Designing a nanobody against a sunflower phytocyanin domain

The surface that this nanobody covers is a set of strands and their neighbouring loops on a phytocyanin domain, a cupredoxin from Helianthus annuus. Aliphatic and aromatic side chains share it with polar and charged ones.

Target sequence: MPYLKLNLVAVTIIVMAYMHVSTMVRPSLHFVGGIEGWVPPPEPNYYEKWVKGEKFLKYDTAIFIFDTGSHTLAEVTKEAYDTCNTTNPIYIDTWGPAAVELDTVGVHFYICTMHCKSGQKITVDVKPRNDTF

Starting nanobody: QVQLQESGGGLVQAGGSLRLTCALSERTDNLLFLGWFRQPPGKEREFVASLDLSDGTIHYTDSVKGRFTISRDNAENTLYLQMNSLKTEDTAVYYCAALLRNSRDRRRLKFYWGQGTQVTVSS

The predicted pose of the binder on its target:
Amino acid sequence: MPYLKLNLVAVTIIVMAYMHVSTMVRPSLHFVGGIEGWVPPPEPNYYEKWVKGEKFLKYDTAIFIFDTGSHTLAEVTKEAYDTCNTTNPIYIDTWGPAAVELDTVGVHFYICTMHCKSGQKITVDVKPRNDTF
Amino acid sequence: QVQLQESGGGLVQAGGSLRLTCALSERTDNLLFLGWFRQPPGKEREFVASLDLSDGTIHYTDSVKGRFTISRDNAENTLYLQMNSLKTEDTAVYYCAALLRNSRDRRRLKFYWGQGTQVTVSS
């Protein structure tokens, strides 16, 4: 009987450790804007409402679904975000859809350089991936 | 590099069904996303359905919910879109897409597209 009890406990611990490790190393995908995708928002607070339902962790991927030529994806400074200044983005992707790996903790600002003034902009607050959670 | 090939498009009467197939040229562990998009005549390409490969989550655009079903056959390396109760508004070129993580440059994720297959729904 001791071998059966030890084997069952060891298997349970191994399975739980495997599931825990797998969960911690699998990044989540975020479809920015949900069903609407990356567009001028259908209502003024659309992206603000959408982000409240998301939790962005380091190494997650944000997916911006748009057609090439109709939109862009640019990461910008806070000042450029607030003013919709499109002249010196941190980077820009003109080919849609675009995907961004969230590899830096902190607040990131994204705009469409063609529709920023129409509200096609989003703030993404990337949190550390912490094993104690 | 992975290549995608759609098939199964055609002409069908409203209320009919079609099944689209997307064959992927190679199996890869770097695959993050598989999905279907469509481009109606004179309109931008729009999202239809997706499969998140990290957790198996499926998403549909509202206009196809309950009528379309996305599925995958991992053994055949194939993505499907079963389209039932077709409407004239479903007329479009349908594209499959895959998102892969680049193991050398994690900041460079890339979508791969098929060439598209025409679906025409007549009244």
């Amino acid at each position: 009987m001791p071998y059966l009890k030890l084997n069952l406990v060891a298997v349970t611990i191994i399975v739980m450790a495997y599931m825990h490790v797998s969960t911690m190393v699998r990044p989540s995908l975020h479809f920015v804007g949900g069903i609407e995708g990356w567009v001028p928002p259908p209502e003024p607070n659309y992206y603000e409402k959408w982000v409240k339902g998301e939790k962005f962790l380091k190494y997650d991927t944000a997916i911006f679904i748009f057609d090439t030529g109709s939109h862009t994806l640019a990461e910008v400074t806070k000042e450029a975000y607030d003013t919709c200044n499109t002249t010196n983005p941190i980077y820009i992707d003109t080919w849609g859809p675009a995907a961004v790996e969230l590899d830096t903790v902190g607040v990131h600002f994204y705009i469409c350089t063609m529709h920023c003034k129409s509200g096609q902009k989003i703030t993404v607050d990337v949190k550390p991936r912490n094993d104690t959670f | 590099q992975v290549q995608l090939q759609e098939s199964g498009g055609g002409l069908v009467q409203a209320g009919g069904s079609l099944r689209l197939t997307c064959a992927l040229s190679e199996r890869t562990d770097n695959l993050l996303f598989l999905g279907w998009f469509r481009q109606p005549p004179g309109k931008e390409r729009e999202f239809v359905a997706s499969l998140d490969l990290s957790d198996g989550t499926i998403h549909y655009t509202d206009s196809v919910k309950g009528r379309f079903t996305i599925s995958r056959d991992n053994a055949e390396n194939t993505l499907y879109l079963q389209m039932n109760s077709l409407k004239t508004e479903d007329t479009a070129v349908y594209y499959c897409a895959a998102l892969l993580r680049n193991s050398r440059d994690r900041r460079r994720l890339k979508f791969y597209w098929g060439q598209g297959t025409q679906v025409t729904v007549s009244s």

Every structure and outcome here is computed, and none is measured. Numbering runs sequentially along each chain and follows no antibody scheme. Each candidate is made by mutating the best nanobody so far, the current lead, and is compared with it.

The first candidate is Asp52Leu + Leu109Val. Asp52 in CDR2 rests against target Leu29, and Leu109 in CDR3 against target Thr61 and Ala99. According to the prediction, the pair makes the binder worse at holding the target. No reliable bound arrangement emerges, and the effects of the two mutations cannot be separated. The starting design remains the current lead.

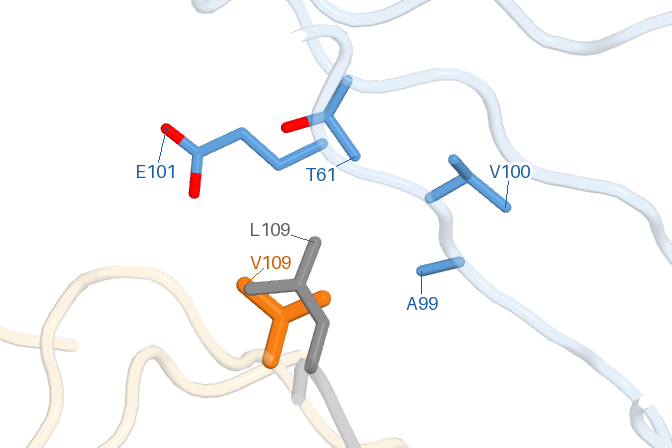
Leu109Val, overlaid on the earlier pose near target Thr61, Ala99, Val100 and Glu101, with the old side chain gray, the new one orange and target residues blue. Throughout, dashed lines are the polar contacts of just the one model drawn; only those that persist from model to model count as bonds in the text.

In Leu32Ile + Asp55Asn, the old CDR1 leucine only grazes target Leu29, and the CDR2 aspartate has no consistent partner. Predicted binding goes up, and both mutations are carried forward. Ile32 brushes target Thr61, while Asn55 lies against target Arg26 and hydrogen bonds to the backbone of Pro27. Binder Asp52 and Leu109 gain hydrogen bonds to the target backbone at Leu29 and Ala99, though Leu109 leaves Thr61. The new contacts suggest that Asn55, whose amide can donate a hydrogen bond, contributes, but neither mutation is tested alone.

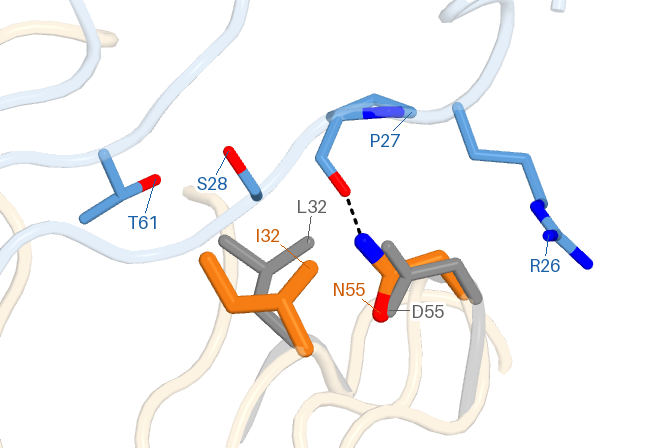
Asp55Asn and Leu32Ile near target Arg26, Pro27, Ser28 and Thr61, with the old binder overlaid on the new pose.

Asp52Asn neutralizes the aspartate that touches target Leu29 and bonds to its backbone. The mutation is computed to be roughly binding-neutral, and the current lead keeps Asp52. Asn52 still touches Leu29 but lacks the hydrogen bond, and the backbone bond from binder Leu109 to target Ala99 also goes. Apparently neither the charge nor the bond at position 52 is essential if the shape is preserved.

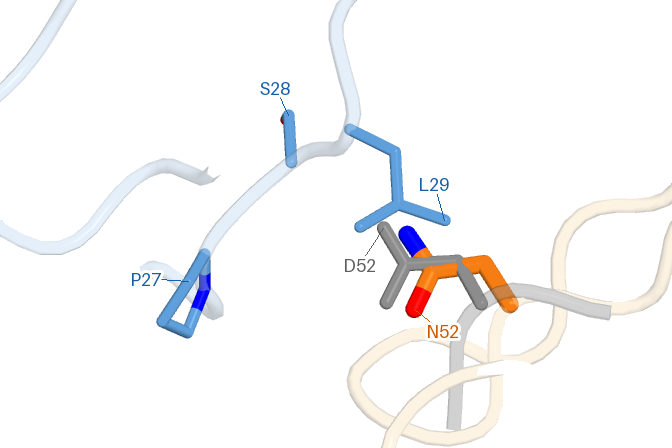
Asp52Asn beside target Pro27, Ser28 and Leu29.

Asp52Arg puts a long, positive side chain at the same contact with target Leu29. It makes modelled binding far weaker, with no dependable placement of the nanobody. Since asparagine is tolerated, bulk or positive charge is a likelier cause than loss of the acid.

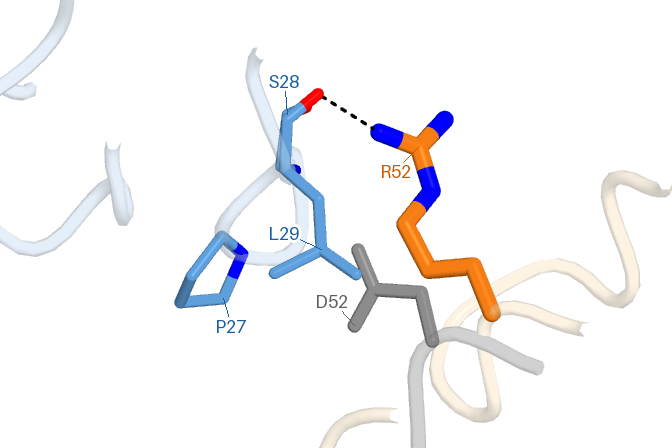
Asp52Arg beside target Pro27, Ser28 and Leu29.

Ser50Thr + Arg106Trp changes a CDR2 serine that skims target Phe31 and a CDR3 arginine whose backbone bonds to that of target Glu101. The computed verdict is a loss. The complex is too uncertain to show which mutation is responsible.

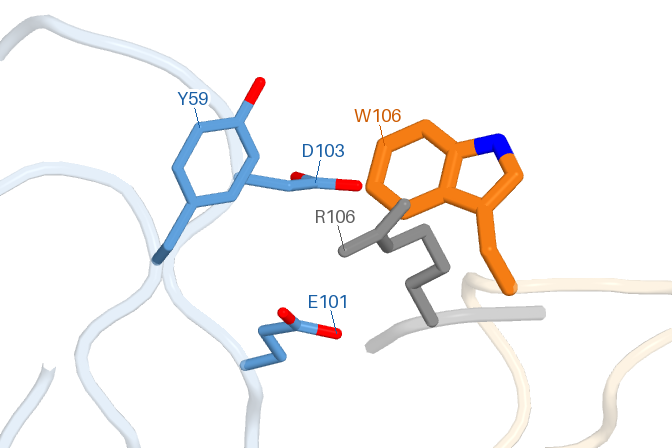
Arg106Trp, overlaid on the earlier pose near target Tyr59, Glu101 and Asp103.

Ser50Gln changes only the serine near target Phe31. It is predicted to weaken binding to the target, and it gives no trustworthy pose. Both candidates that enlarge this residue lose ground, so space here may be limited.

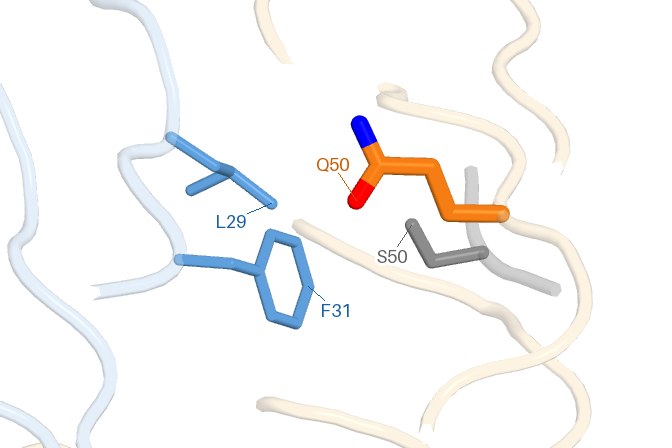
Ser50Gln near target Leu29 and Phe31.

Arg107Pro replaces a CDR3 arginine that forms a salt bridge with target Glu75 and leans on Tyr91. According to the prediction, it makes the binder far better at holding the target, and it joins the current lead. Pro107 keeps the Tyr91 contact, and its backbone bonds to that of target Glu101. Proline restricts backbone rotation, so it may hold CDR3 in a shape that suits the target strand, outweighing the lost salt bridge.

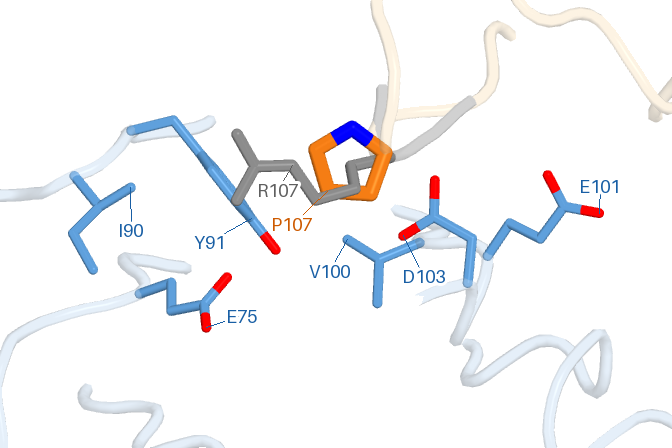
Arg107Pro among target Glu75, Tyr91, Val100, Glu101 and Asp103.

Phe33Met exchanges a CDR1 ring that touches target Leu29, Phe31 and Ile63 for a flexible chain. Computed binding goes up, and Met33 is kept. It touches only Leu29, but binder Ser54 now meets target Pro27, and the bond from binder Asn55 to that backbone appears again. The slimmer side chain may let CDR2 settle more closely, a reminder to look beyond the mutated residue.

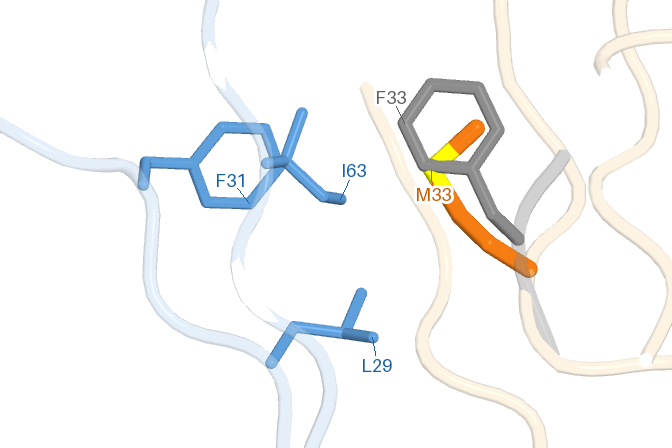
Phe33Met beside target Leu29, Phe31 and Ile63.

Arg108Val shortens a CDR3 residue that lies against target Tyr91 and Asp93 and bonds to the backbone of Ile92. It is a predicted loss for binding. Valine retains only Tyr91, probably because it lacks both the reach and the hydrogen bond donors of the arginine side chain.

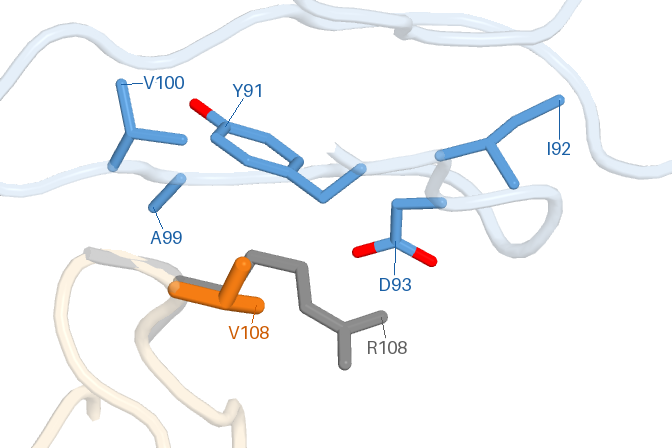
Arg108Val near target Tyr91, Ile92 and Asp93.

Asp52Tyr places an aromatic ring where aspartate bonds to the backbone of target Leu29. It makes expected binding much weaker and leaves the pose unresolved. Tyrosine is uncharged, so together with the arginine result this points to size as the likely problem.

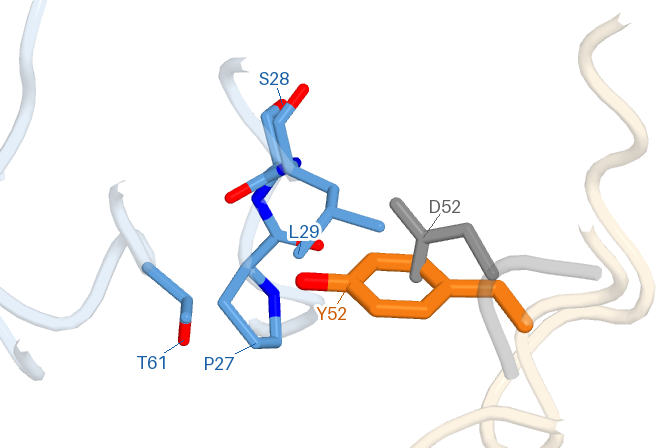
Asp52Tyr near target Pro27, Ser28, Leu29 and Thr61.

Ile32Leu + Leu99Trp restores the original residue at a light contact with target Leu29 and Thr61, and enlarges a CDR3 leucine seated on target Ile63 and Ala99. The predicted verdict is a large loss. No convincing complex forms. Tryptophan may crowd the strands, although the reversion could also contribute.

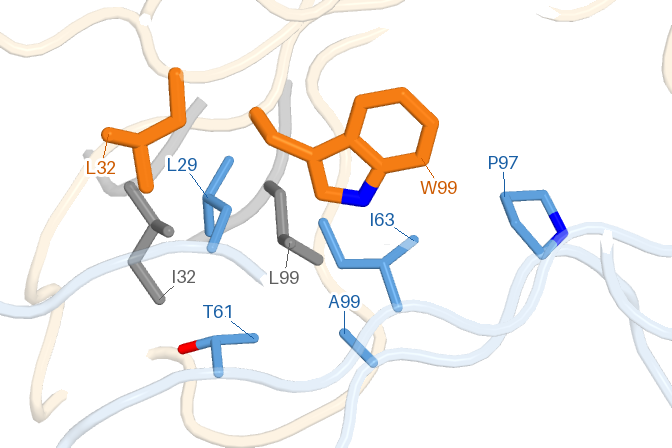
Leu99Trp and Ile32Leu near target Leu29, Thr61, Ile63, Pro97 and Ala99.

Arg106Ser replaces an arginine that, in the current lead, forms a salt bridge with target Asp103. In the model, it weakens binding to the target. Serine finds no lasting partner, which suggests that the long, positive side chain is useful beside this acidic loop residue.

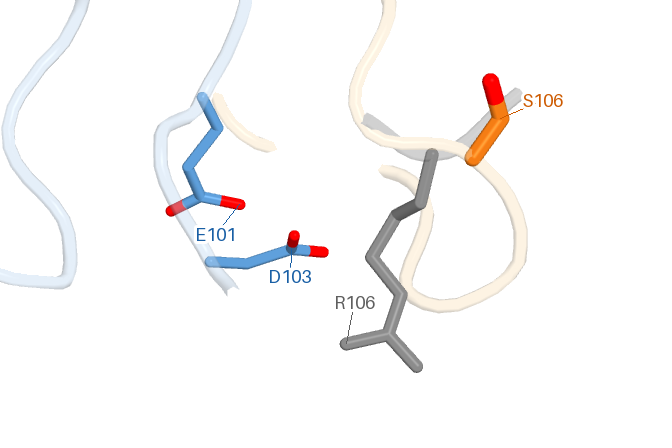
Arg106Ser near target Glu101 and Asp103.

Arg108His + Phe111Tyr alters two CDR3 residues, the arginine along target Tyr91, Ile92 and Asp93 and the phenylalanine over target Pro97, Ala98 and Ala99. According to the prediction, the pair makes the binder far worse at holding the target. Shorter reach at 108 and a hydroxyl on a nonpolar patch are both plausible costs, but there is no reliable structure to distinguish them.

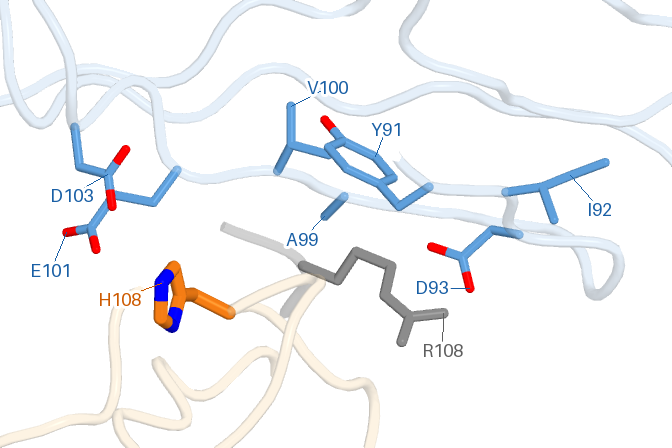
Arg108His, overlaid on the earlier pose near target Tyr91, Ile92, Asp93 and Glu101.

Phe111Met changes just the ring covering target Pro97, Ala98 and Ala99. Predicted binding goes down. Methionine makes no persistent contact, and a new one between binder Phe47 and target Ile65 does not make up the difference. These small target residues seem to need a broad, rigid partner. The same substitution helps at position 33, so its value depends on the surroundings.

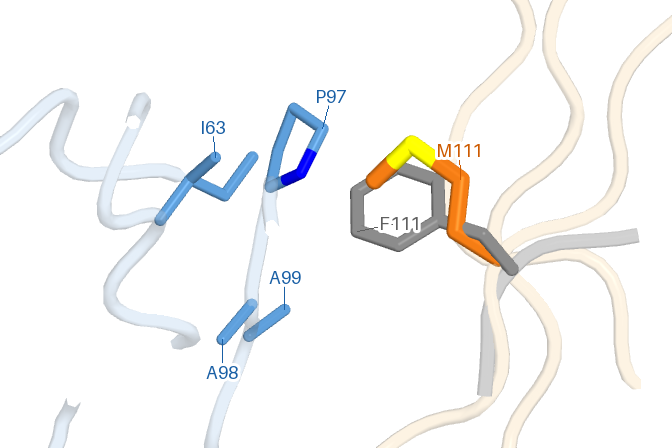
Phe111Met near target Ile63, Pro97, Ala98 and Ala99.

Leu99Arg brings a charge to the position that sits on target Ile63 and Ala99. It is a large loss for computed binding. The nanobody has no well-defined placement, and a reasonable inference is that a long, charged group fits this hydrophobic spot poorly.

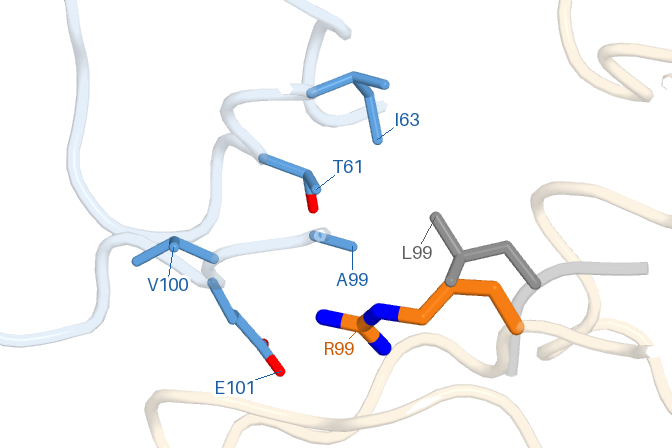
Leu99Arg near target Thr61, Ile63, Ala99 and Glu101.

Ser54Ala removes the hydroxyl from a CDR2 residue that touches target Pro27 and bonds through its backbone to target Arg26. It makes predicted binding essentially no different, and Ser54 stays. Alanine keeps the Pro27 contact without the hydrogen bond, so neither that bond nor the hydroxyl appears to matter much.

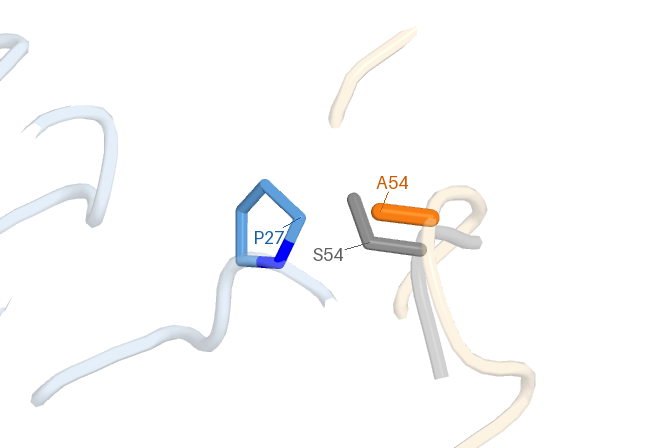
Ser54Ala beside target Pro27.

Leu109Asn puts a polar residue of similar size in place of a leucine that touches target Thr61, Ala99, Val100 and Glu101 and pairs with the Ala99 backbone. The modelled verdict is a large loss. Asparagine makes only a hydrogen bond to Thr61, and binder Asp52 and Arg108 lose their bonds to the target backbone. Leucine thus seems to be a hydrophobic anchor that also positions other parts of the interface.

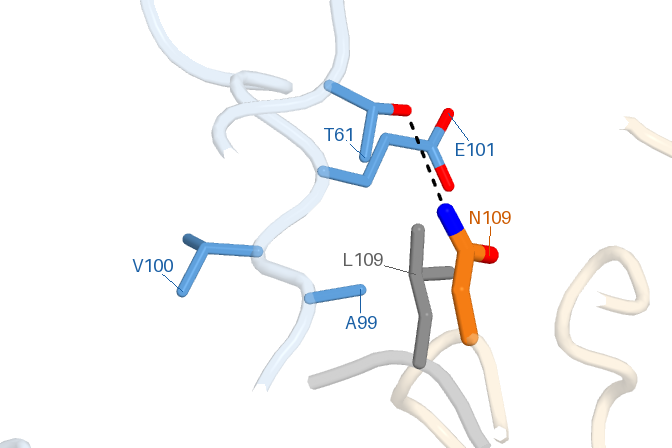
Leu109Asn near target Thr61, Ala99, Val100 and Glu101.

Ile32Phe + Leu99Tyr introduces rings at the glancing contact with target Leu29 and Thr61 and at the closer one with target Ile63 and Ala99. The pair is expected to weaken binding greatly, and no credible pose results. Neither mutation is isolated, but every candidate with a larger residue at 99 fares badly, which is consistent with a tight space.

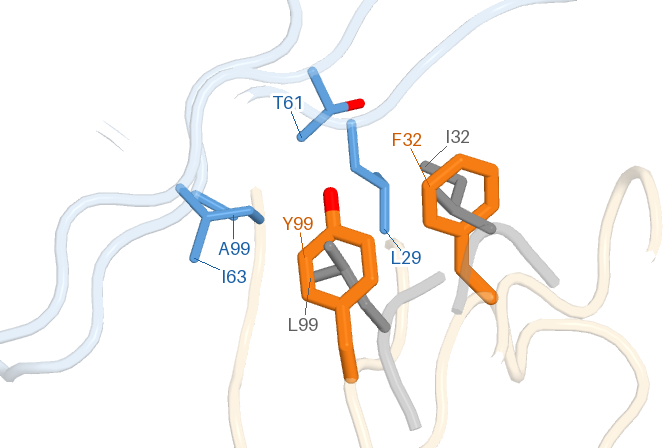
Leu99Tyr and Ile32Phe near target Leu29, Thr61, Ile63 and Ala99.

The best design overall carries Leu32Ile + Phe33Met + Asp55Asn + Arg107Pro. Its predicted binding is far better than that of the start, and its interface is modelled with confidence.

Final nanobody: QVQLQESGGGLVQAGGSLRLTCALSERTDNLIMLGWFRQPPGKEREFVASLDLSNGTIHYTDSVKGRFTISRDNAENTLYLQMNSLKTEDTAVYYCAALLRNSRDRPRLKFYWGQGTQVTVSS

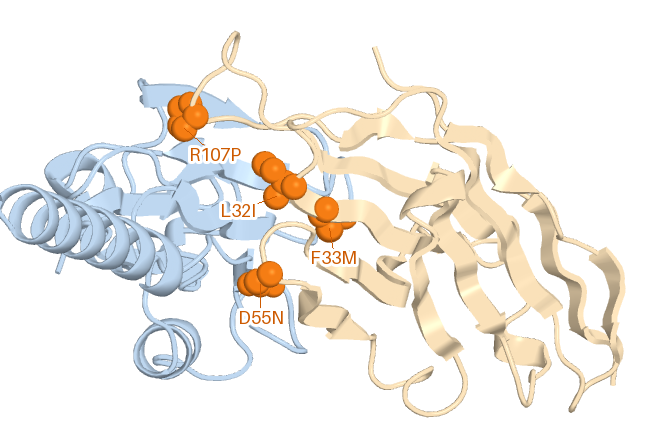
The whole final complex, with the target pale blue, the binder pale orange and the side chains that differ from the start as orange spheres.

Against this target, the predictions favor a CDR3 that follows the target chain from Pro97 to Glu101, pairing with its backbone and covering it with nonpolar side chains. On the binder, that means leucine at 99 and 109, phenylalanine at 111 and proline at 107. Arginines are preferred on either side of the proline, with 106 reaching target Asp103 and 108 lying along target Tyr91 to Asp93.

Around target Arg26 to Leu29, the predictions favor methionine over phenylalanine at binder position 33, a compact aspartate or asparagine at 52, and Asn55 together with Ile32. Serine is preferred at 50, while serine and alanine do about equally well at 54. The changes to avoid are added bulk at 50, 52 or 99, polar or charged groups in place of Leu99 or Leu109, shortening Arg106 or Arg108, and removing the ring at 111.